Target, a PE domain-containing protein from Nocardioides: MPTFNAPATDADELREAARGLAHATRSLGDLTEIYAVLGSISSALASMSQTLHQLGAVHDNSAQSGGLNPAQNPRLVHHTAYADRAASYQESWELHRAAEMIHQVAACVDRAHQIEATIAYDTGEPPSLAPAHRPSSQPGLSL

Starting design, a 77-residue minibinder: SDDDEEYERNLRRFEPLLDSFERIMDEYIASGSASAIPREEKRDVVREGERLLRANLEREEKRAIRDAVTVPRDMLA

Computed backbone of the complex, before any changes:
């Protein structure tokens, strides 16, 4: 259950949900679930992109205001203040770049989600219990 | 001495360089885009930073340059 006010708790729940999803998708028993899974993943990626931008923005504010008071410090202290802010600049860069990459990933998953909506599955046949029903690998025919 | 004069010349270049890195980062933060900063400006501050890393400066000054150059260098990659 999301807390909406305890970020560390919600991040831990995200981690566990992602681990569970990776396990649950190893062998899908109901292929019609793919549409819902892709929609949920696309939405989660959009939320993660927003989260990373928001975390980057915390460091943007800290780099500009919270870690700096140059009017109260000598010029030599200004050099030290920039060194303290360098980590915030670097983390902000990484977080905003990660958010942009995830936004592009979310767009790809959303396109796959739209394509999934056009696929009809033959659900009249019961799942095979025998591994031999599964097609063998077919090496050598890649186009 | 010649080493002291060289250090003082490098120190006079060091301070404006950090201001330039700070300006680049503040503009990136304000715009949300590395493209808002001209590629030549990013290249020039990275080149100067790398020159000063090889110059006669103190260890703490070189660490400040090394830390500051990281993001603009990544922006150019």
């Amino acid at each position: 259950m999301p807390t909406f006010n305890a970020p560390a708790t919600d991040a831990d729940e995200l981690r566990e949900a992602a681990r569970g999803l990776a396990h649950a998708t190893r062998s899908l028993g109901d292929l019609t679930e793919i549409y819902a899974v892709l929609g949920s993943i696309s939405s989660a990626l959009a939320s993660m992109s927003q989260t990373l931008h928001q975390l980057g923005a915390v460091h943007d504010n800290s780099a500009q205001s919270g870690g700096l008071n140059p009017a109260q410090n000598p010029r030599l202290v200004h050099h030290t203040a920039y060194a303290d802010r360098a980590a915030s600049y670097q983390e902000s860069w990484e977080l905003h770049r990660a958010a942009e990459m995830i936004h592009q990933v979310a767009a790809c998953v959303d396109r796959a989600h739209q394509i999934e909506a056009t696929i009809a599955y033959d659900t009249g046949e019961p799942p095979s219990l025998a591994p031999a029903h599964r097609p063998s690998s077919q090496p050598g025919l890649s186009l | 001495s010649d080493d002291d004069e060289e250090y003082e010349r490098n120190l006079r270049r060091f301070e404006p360089l950090l201001d330039s890195f700070e300006r680049i980062m503040d503009e990136y933060i304000a715009s949300g885009s590395a493209s808002a900063i001209p590629r030549e400006e990013k290249r020039d501050v990275v080149r100067e930073g790398e020159r000063l890393l090889r110059a006669n400066l103190e260890r703490e000054e070189k660490r400040a340059i090394r830390d500051a150059v990281t993001v603009p260098r990544d922006m150019l990659a």

The site is a mostly helical surface displaying the target's rings H79, Y82, Y89 and W93 among polar and charged neighbours. The binder meets it with helices 1 and 3 and the loop residue A34. All structures and outcomes below are computed, and none has been confirmed by experiment. Each variant makes changes to the incumbent, the best binder so far.

## Variant 1

The binder with F14N+M25R+A68G is predicted to bind less avidly than the incumbent. The original residues lie against target H79, Y89 and Y82, respectively. The variant cannot be placed reliably, but giving up three nonpolar contacts is a plausible cause.

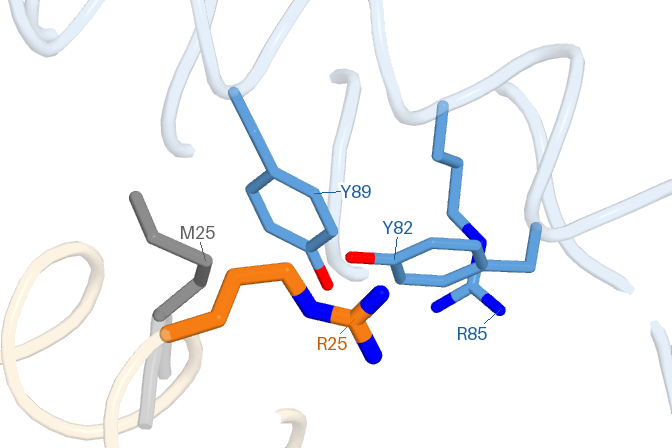
M25R overlaid on the earlier pose near target Y82, R85 and Y89, with the old side chain gray, the new one orange and target residues blue. In every panel, a dashed line is a polar contact in that particular model; the text follows the consensus of the predictions, so the two can differ.

## Variant 2

For predicted binding, E22D+D26L+A68V is harmful. Binder E22 forms a salt bridge with target R85, and binder D26 hydrogen-bonds to target Y89. Aspartate has less reach and leucine cannot make that hydrogen bond, though no dependable model shows their effects.

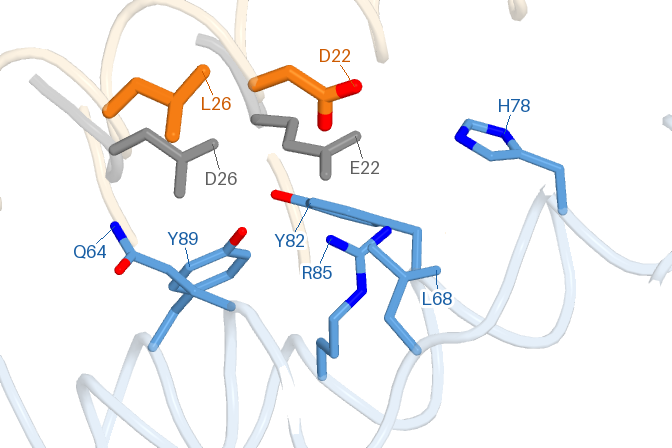
E22D+D26L overlaid on the earlier pose near target Y82, R85 and Y89.

## Variant 3

Grafting F21L+M25I+M75I onto the incumbent loosens its modelled grip. Binder F21 grazes target Y82, while the methionines rest on target Y89 and W93. Branched isoleucine may follow these rings less well than flexible methionine, but the new arrangement is uncertain.

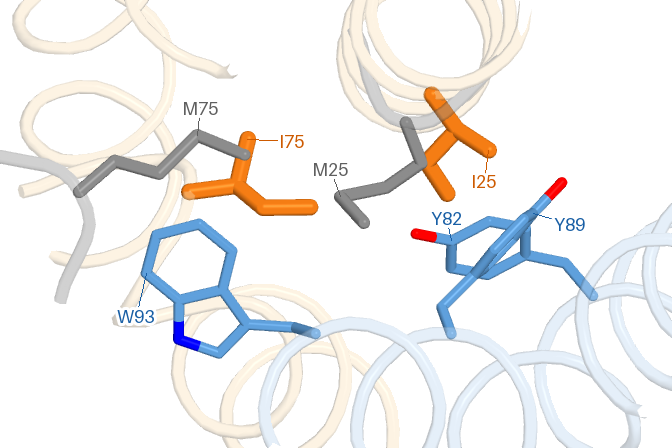
M25I+M75I overlaid on the earlier pose near target Y82, Y89 and W93.

## Variant 4

E15D+Y28Q+T70I weakens predicted binding. Binder E15 and T70 only skim the target, whereas Y28 sits against target W93. Losing that aromatic contact is a likely contributor, although the changes are not separated and no clear pose emerges.

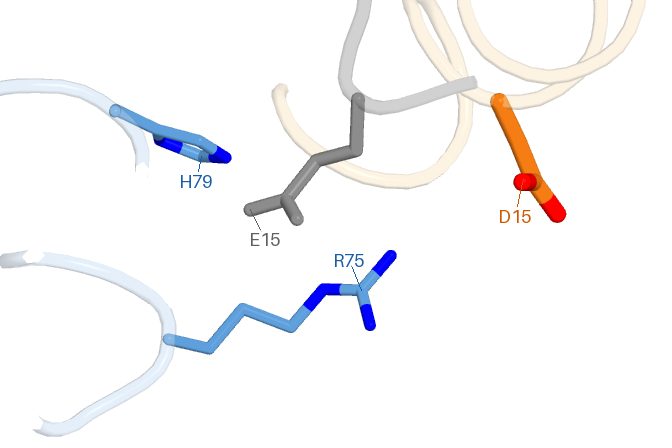
E15D overlaid on the earlier pose near target R75 and H79.

## Variant 5

For E15Q+M25Y+I29H, computed binding is lower. Binder M25 and I29 both cover target Y89, with I29 also reaching target D60. Rigid, more polar rings may fit poorly here, though their contacts remain unresolved.

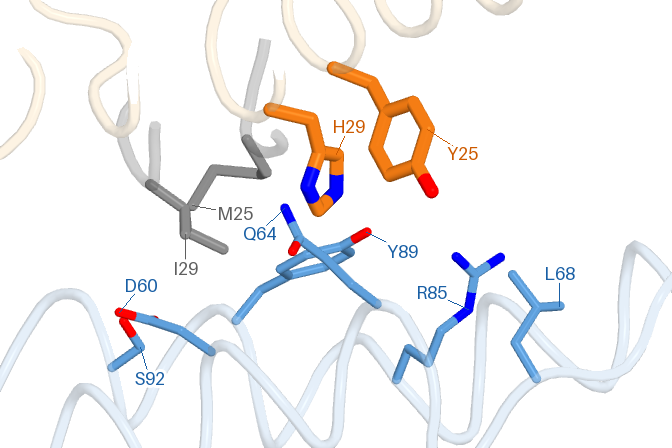
M25Y+I29H overlaid on the earlier pose near target D60, Q64 and Y89.

## Variant 6

The modelled effect of D19H+E22Q+M75T is a weaker interaction. Glutamine cannot retain the salt bridge to target R85, and threonine offers target W93 less surface than methionine. Either could matter, but no trustworthy pose distinguishes them.

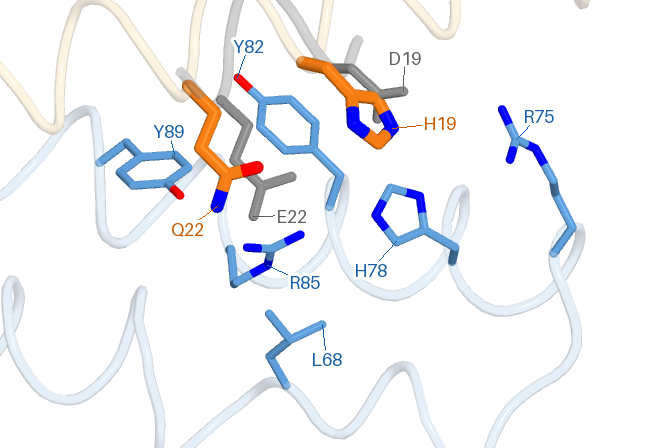
D19H+E22Q overlaid on the earlier pose near target H78, Y82 and R85.

## Variant 7

The binder with F14S+L18G+A34M is expected to bind less avidly than the incumbent. Binder F14 and L18 together cover target H79 and Y82. The variant's placement is uncertain, but serine and glycine remove most of that bulk, and glycine may destabilize helix 1.

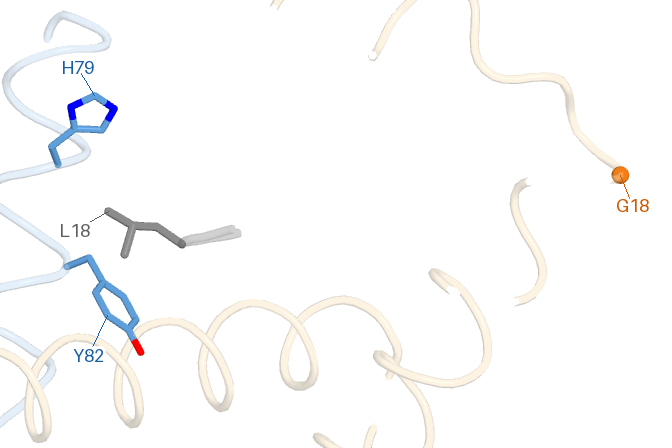
L18G overlaid on the earlier pose near target H79 and Y82.

## Variant 8

For modelled binding, F14D+E15P+V71P is harmful. Aspartate replaces the ring facing target H79, and proline replaces the valine on target Q90 and W93. No reliable complex results, perhaps because prolines disrupt backbone hydrogen bonding in both contacting helices.

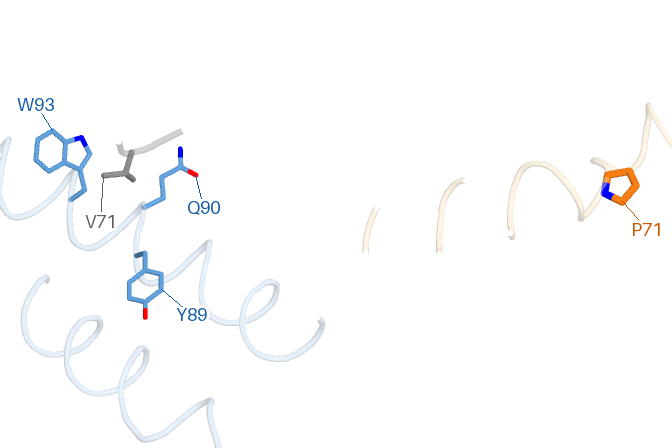
V71P overlaid on the earlier pose near target Y89, Q90 and W93.

## Variant 9

Adding F14Y+I29W+D74V to the incumbent loosens its predicted grip. Binder D74 touches target W93 near the like-charged target E94, so valine might relieve repulsion. Tryptophan, however, may crowd the space binder I29 occupies beside target D60 and Y89. Without a settled pose, both ideas remain conjecture.

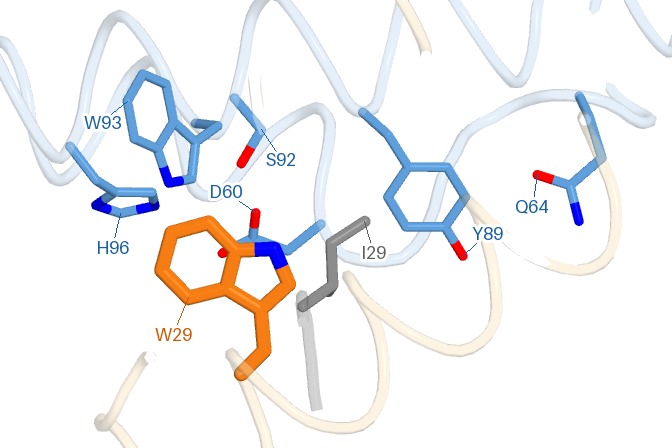
I29W near target D60, Q64, Y89 and W93.

## Variant 10

D4E+F14Y+L18M greatly strengthens predicted binding. The pose shifts: binder position 14 moves from target H79 to Y82, and M18 keeps only the Y82 contact of the former leucine. Binder E15 now leans on that ring and D19 hydrogen-bonds to it, while A68 leaves it. Binder L11 gains target H79.

Position 4 makes no lasting contact, so the gain probably comes from helix 1 regrouping around target Y82. F14Y also appears in variant 9, and no single change can take the credit. All three are carried forward.

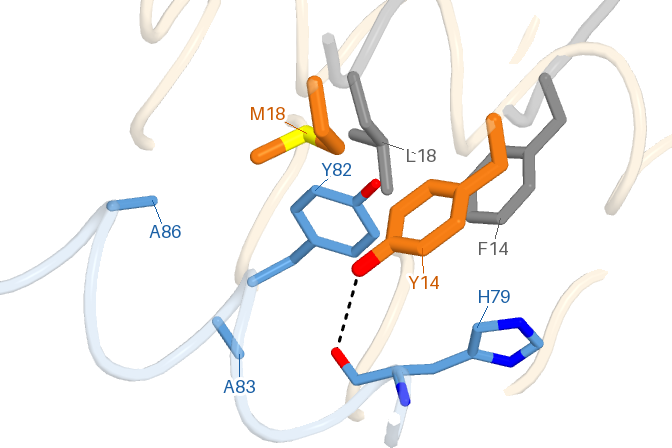
F14Y+L18M near target H79, Y82, A83 and A86.

## Variant 11

For S20R+D26E+D67S, computed binding is higher, and this variant becomes the incumbent. On helix 3, S67 stays against target A86 and hydrogen-bonds to target Q90, which aspartate merely touched. Binder E26 gives up hydrogen bonds to target Q64 and Y89, and position 20 still has no stable partner.

Binder Y7 gains packing and hydrogen bonds at target H78, while binder L11, D19 and I29 shed some packing. The new polar contacts plausibly outweigh the losses.

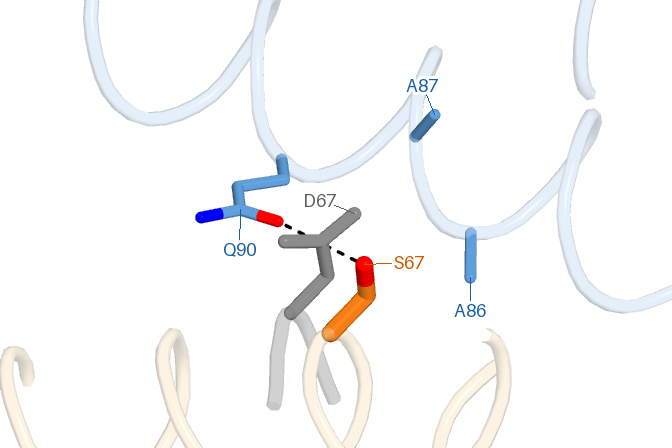
D67S near target A86, A87 and Q90.

## Variant 12

L11T+Y14M+E22Y leaves the modelled interaction about the same and is not retained. Binder Y7 and position 11 lose target H78, and M14 lacks tyrosine's hydrogen bond to the target H79 backbone. Binder Y22 forfeits the salt bridge but spreads across target Y82, R85 and Y89, which may compensate.

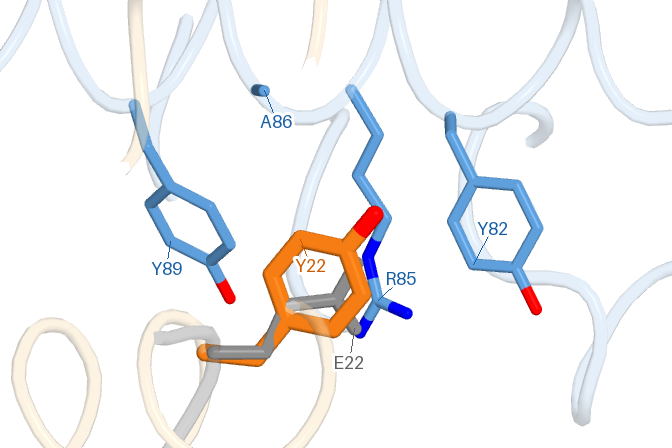
E22Y near target Y82, R85, A86 and Y89.

## Variant 13

The binder with D19E+E22Q+E61A is predicted to bind far less avidly than the incumbent. The original residues supply a hydrogen bond to target Y82, the salt bridge to target R85 and packing against target H79. Disturbing them together may unseat both helices, although the variant yields no credible pose to inspect.

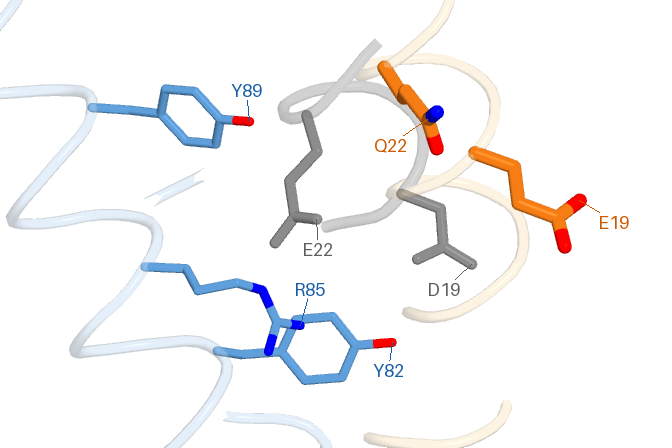
D19E+E22Q overlaid on the earlier pose near target Y82, R85 and Y89.

## Variant 14

For predicted binding, M18F+E26T+A34L is harmful. Binder F18 extends beyond target Y82 to R85 and A86, and positions 26 and 34 keep their partners. Hydrogen bonds appear elsewhere, but binder Y7 leaves target H78. Variant 12 tolerates that same loss, so the contacts do not fully explain the decline.

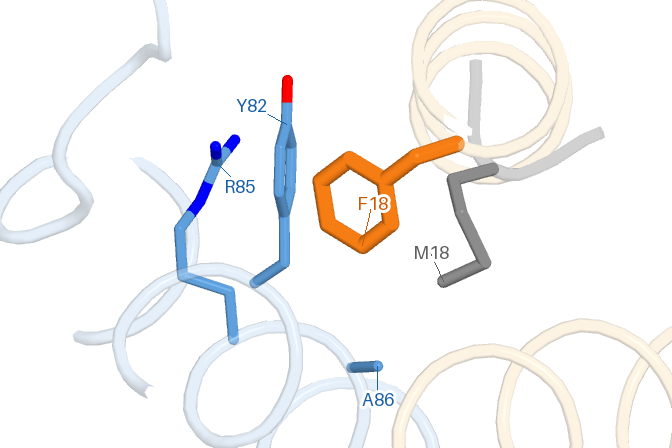
M18F near target Y82, R85 and A86.

## Variant 15

Grafting E4D+E26R+P38S onto the incumbent leaves its computed grip essentially unchanged, and the incumbent stays. Binder D4 gains a salt bridge to target R75, while binder Y14 loses its hydrogen bond to the target H79 backbone. Loop position 38 remains unengaged, and position 26 only brushes target Q64 and Y89 with either charge, which may explain its tolerance.

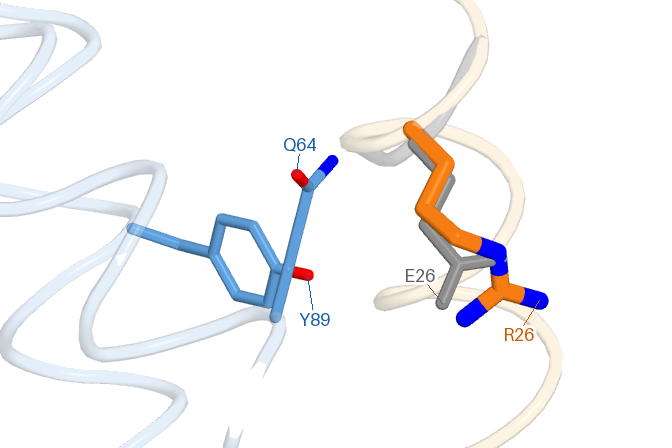
E26R near target Q64 and Y89.

## Variant 16

The predicted effect of Y28W+R63E+M75W is a weaker interaction. Both tryptophans retain target W93, and W28 adds target S92. Binder R63, however, had touched target A83 and paired with target D84, whereas E63 holds neither. Charge repulsion is a plausible cause, alongside contacts lost by binder Y7 and Y14.

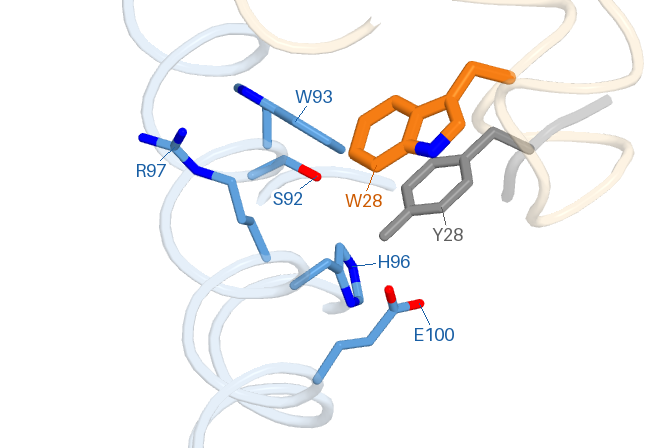
Y28W near target S92, W93 and H96.

## Final design and target preferences

The best design is variant 11, which carries D4E+F14Y+L18M+S20R+D26E+D67S and is predicted to bind far better than the start, with a confidently modelled interface.

Final sequence: SDDEEEYERNLRRYEPLMDRFERIMEEYIASGSASAIPREEKRDVVREGERLLRANLEREEKRAIRSAVTVPRDMLA

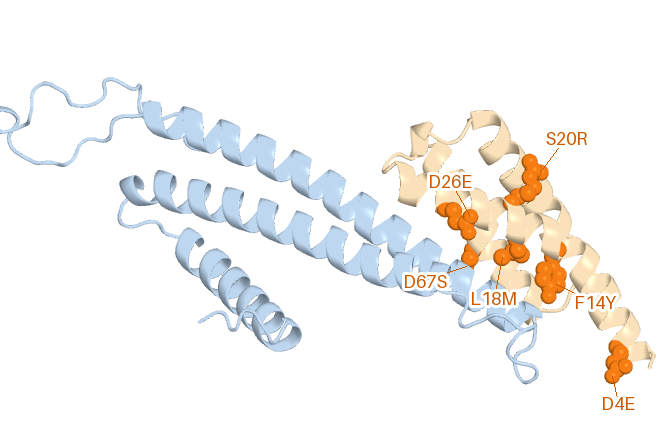
The final complex, with the target pale blue, the binder pale orange and side chains that differ from the start as orange spheres.

The predictions favor a binder that covers the target's rings and adds polar bonds at their edges, though each position's role is inferred from grouped changes. Target Y82 is surrounded by binder Y14, flexible M18 and the hydrogen-bonding acids E15 and D19. Tyrosines at binder positions 7 and 14 offer both packing and hydrogen bonds to target H78 and H79. Target Y89 and W93 suit the largely nonpolar side chains of binder F21, M25, Y28, I29, A34, V71 and M75.

The favored polar partners are a small hydroxyl side chain at binder 67 for target Q90 and a positive charge at binder 63 for target D84. Target R85 pairs with glutamate at binder 22, although tyrosine appears tolerable there.

The predictions disfavor combinations that put proline or glycine in the contacting helices, shrink the ring-covering side chains or make them strongly polar, or place an acid opposite target D84. They also argue against disturbing binder D19, E22 and E61 together, and show no benefit from the combinations that add bulk at binder 18, 28, 29, 34 or 75.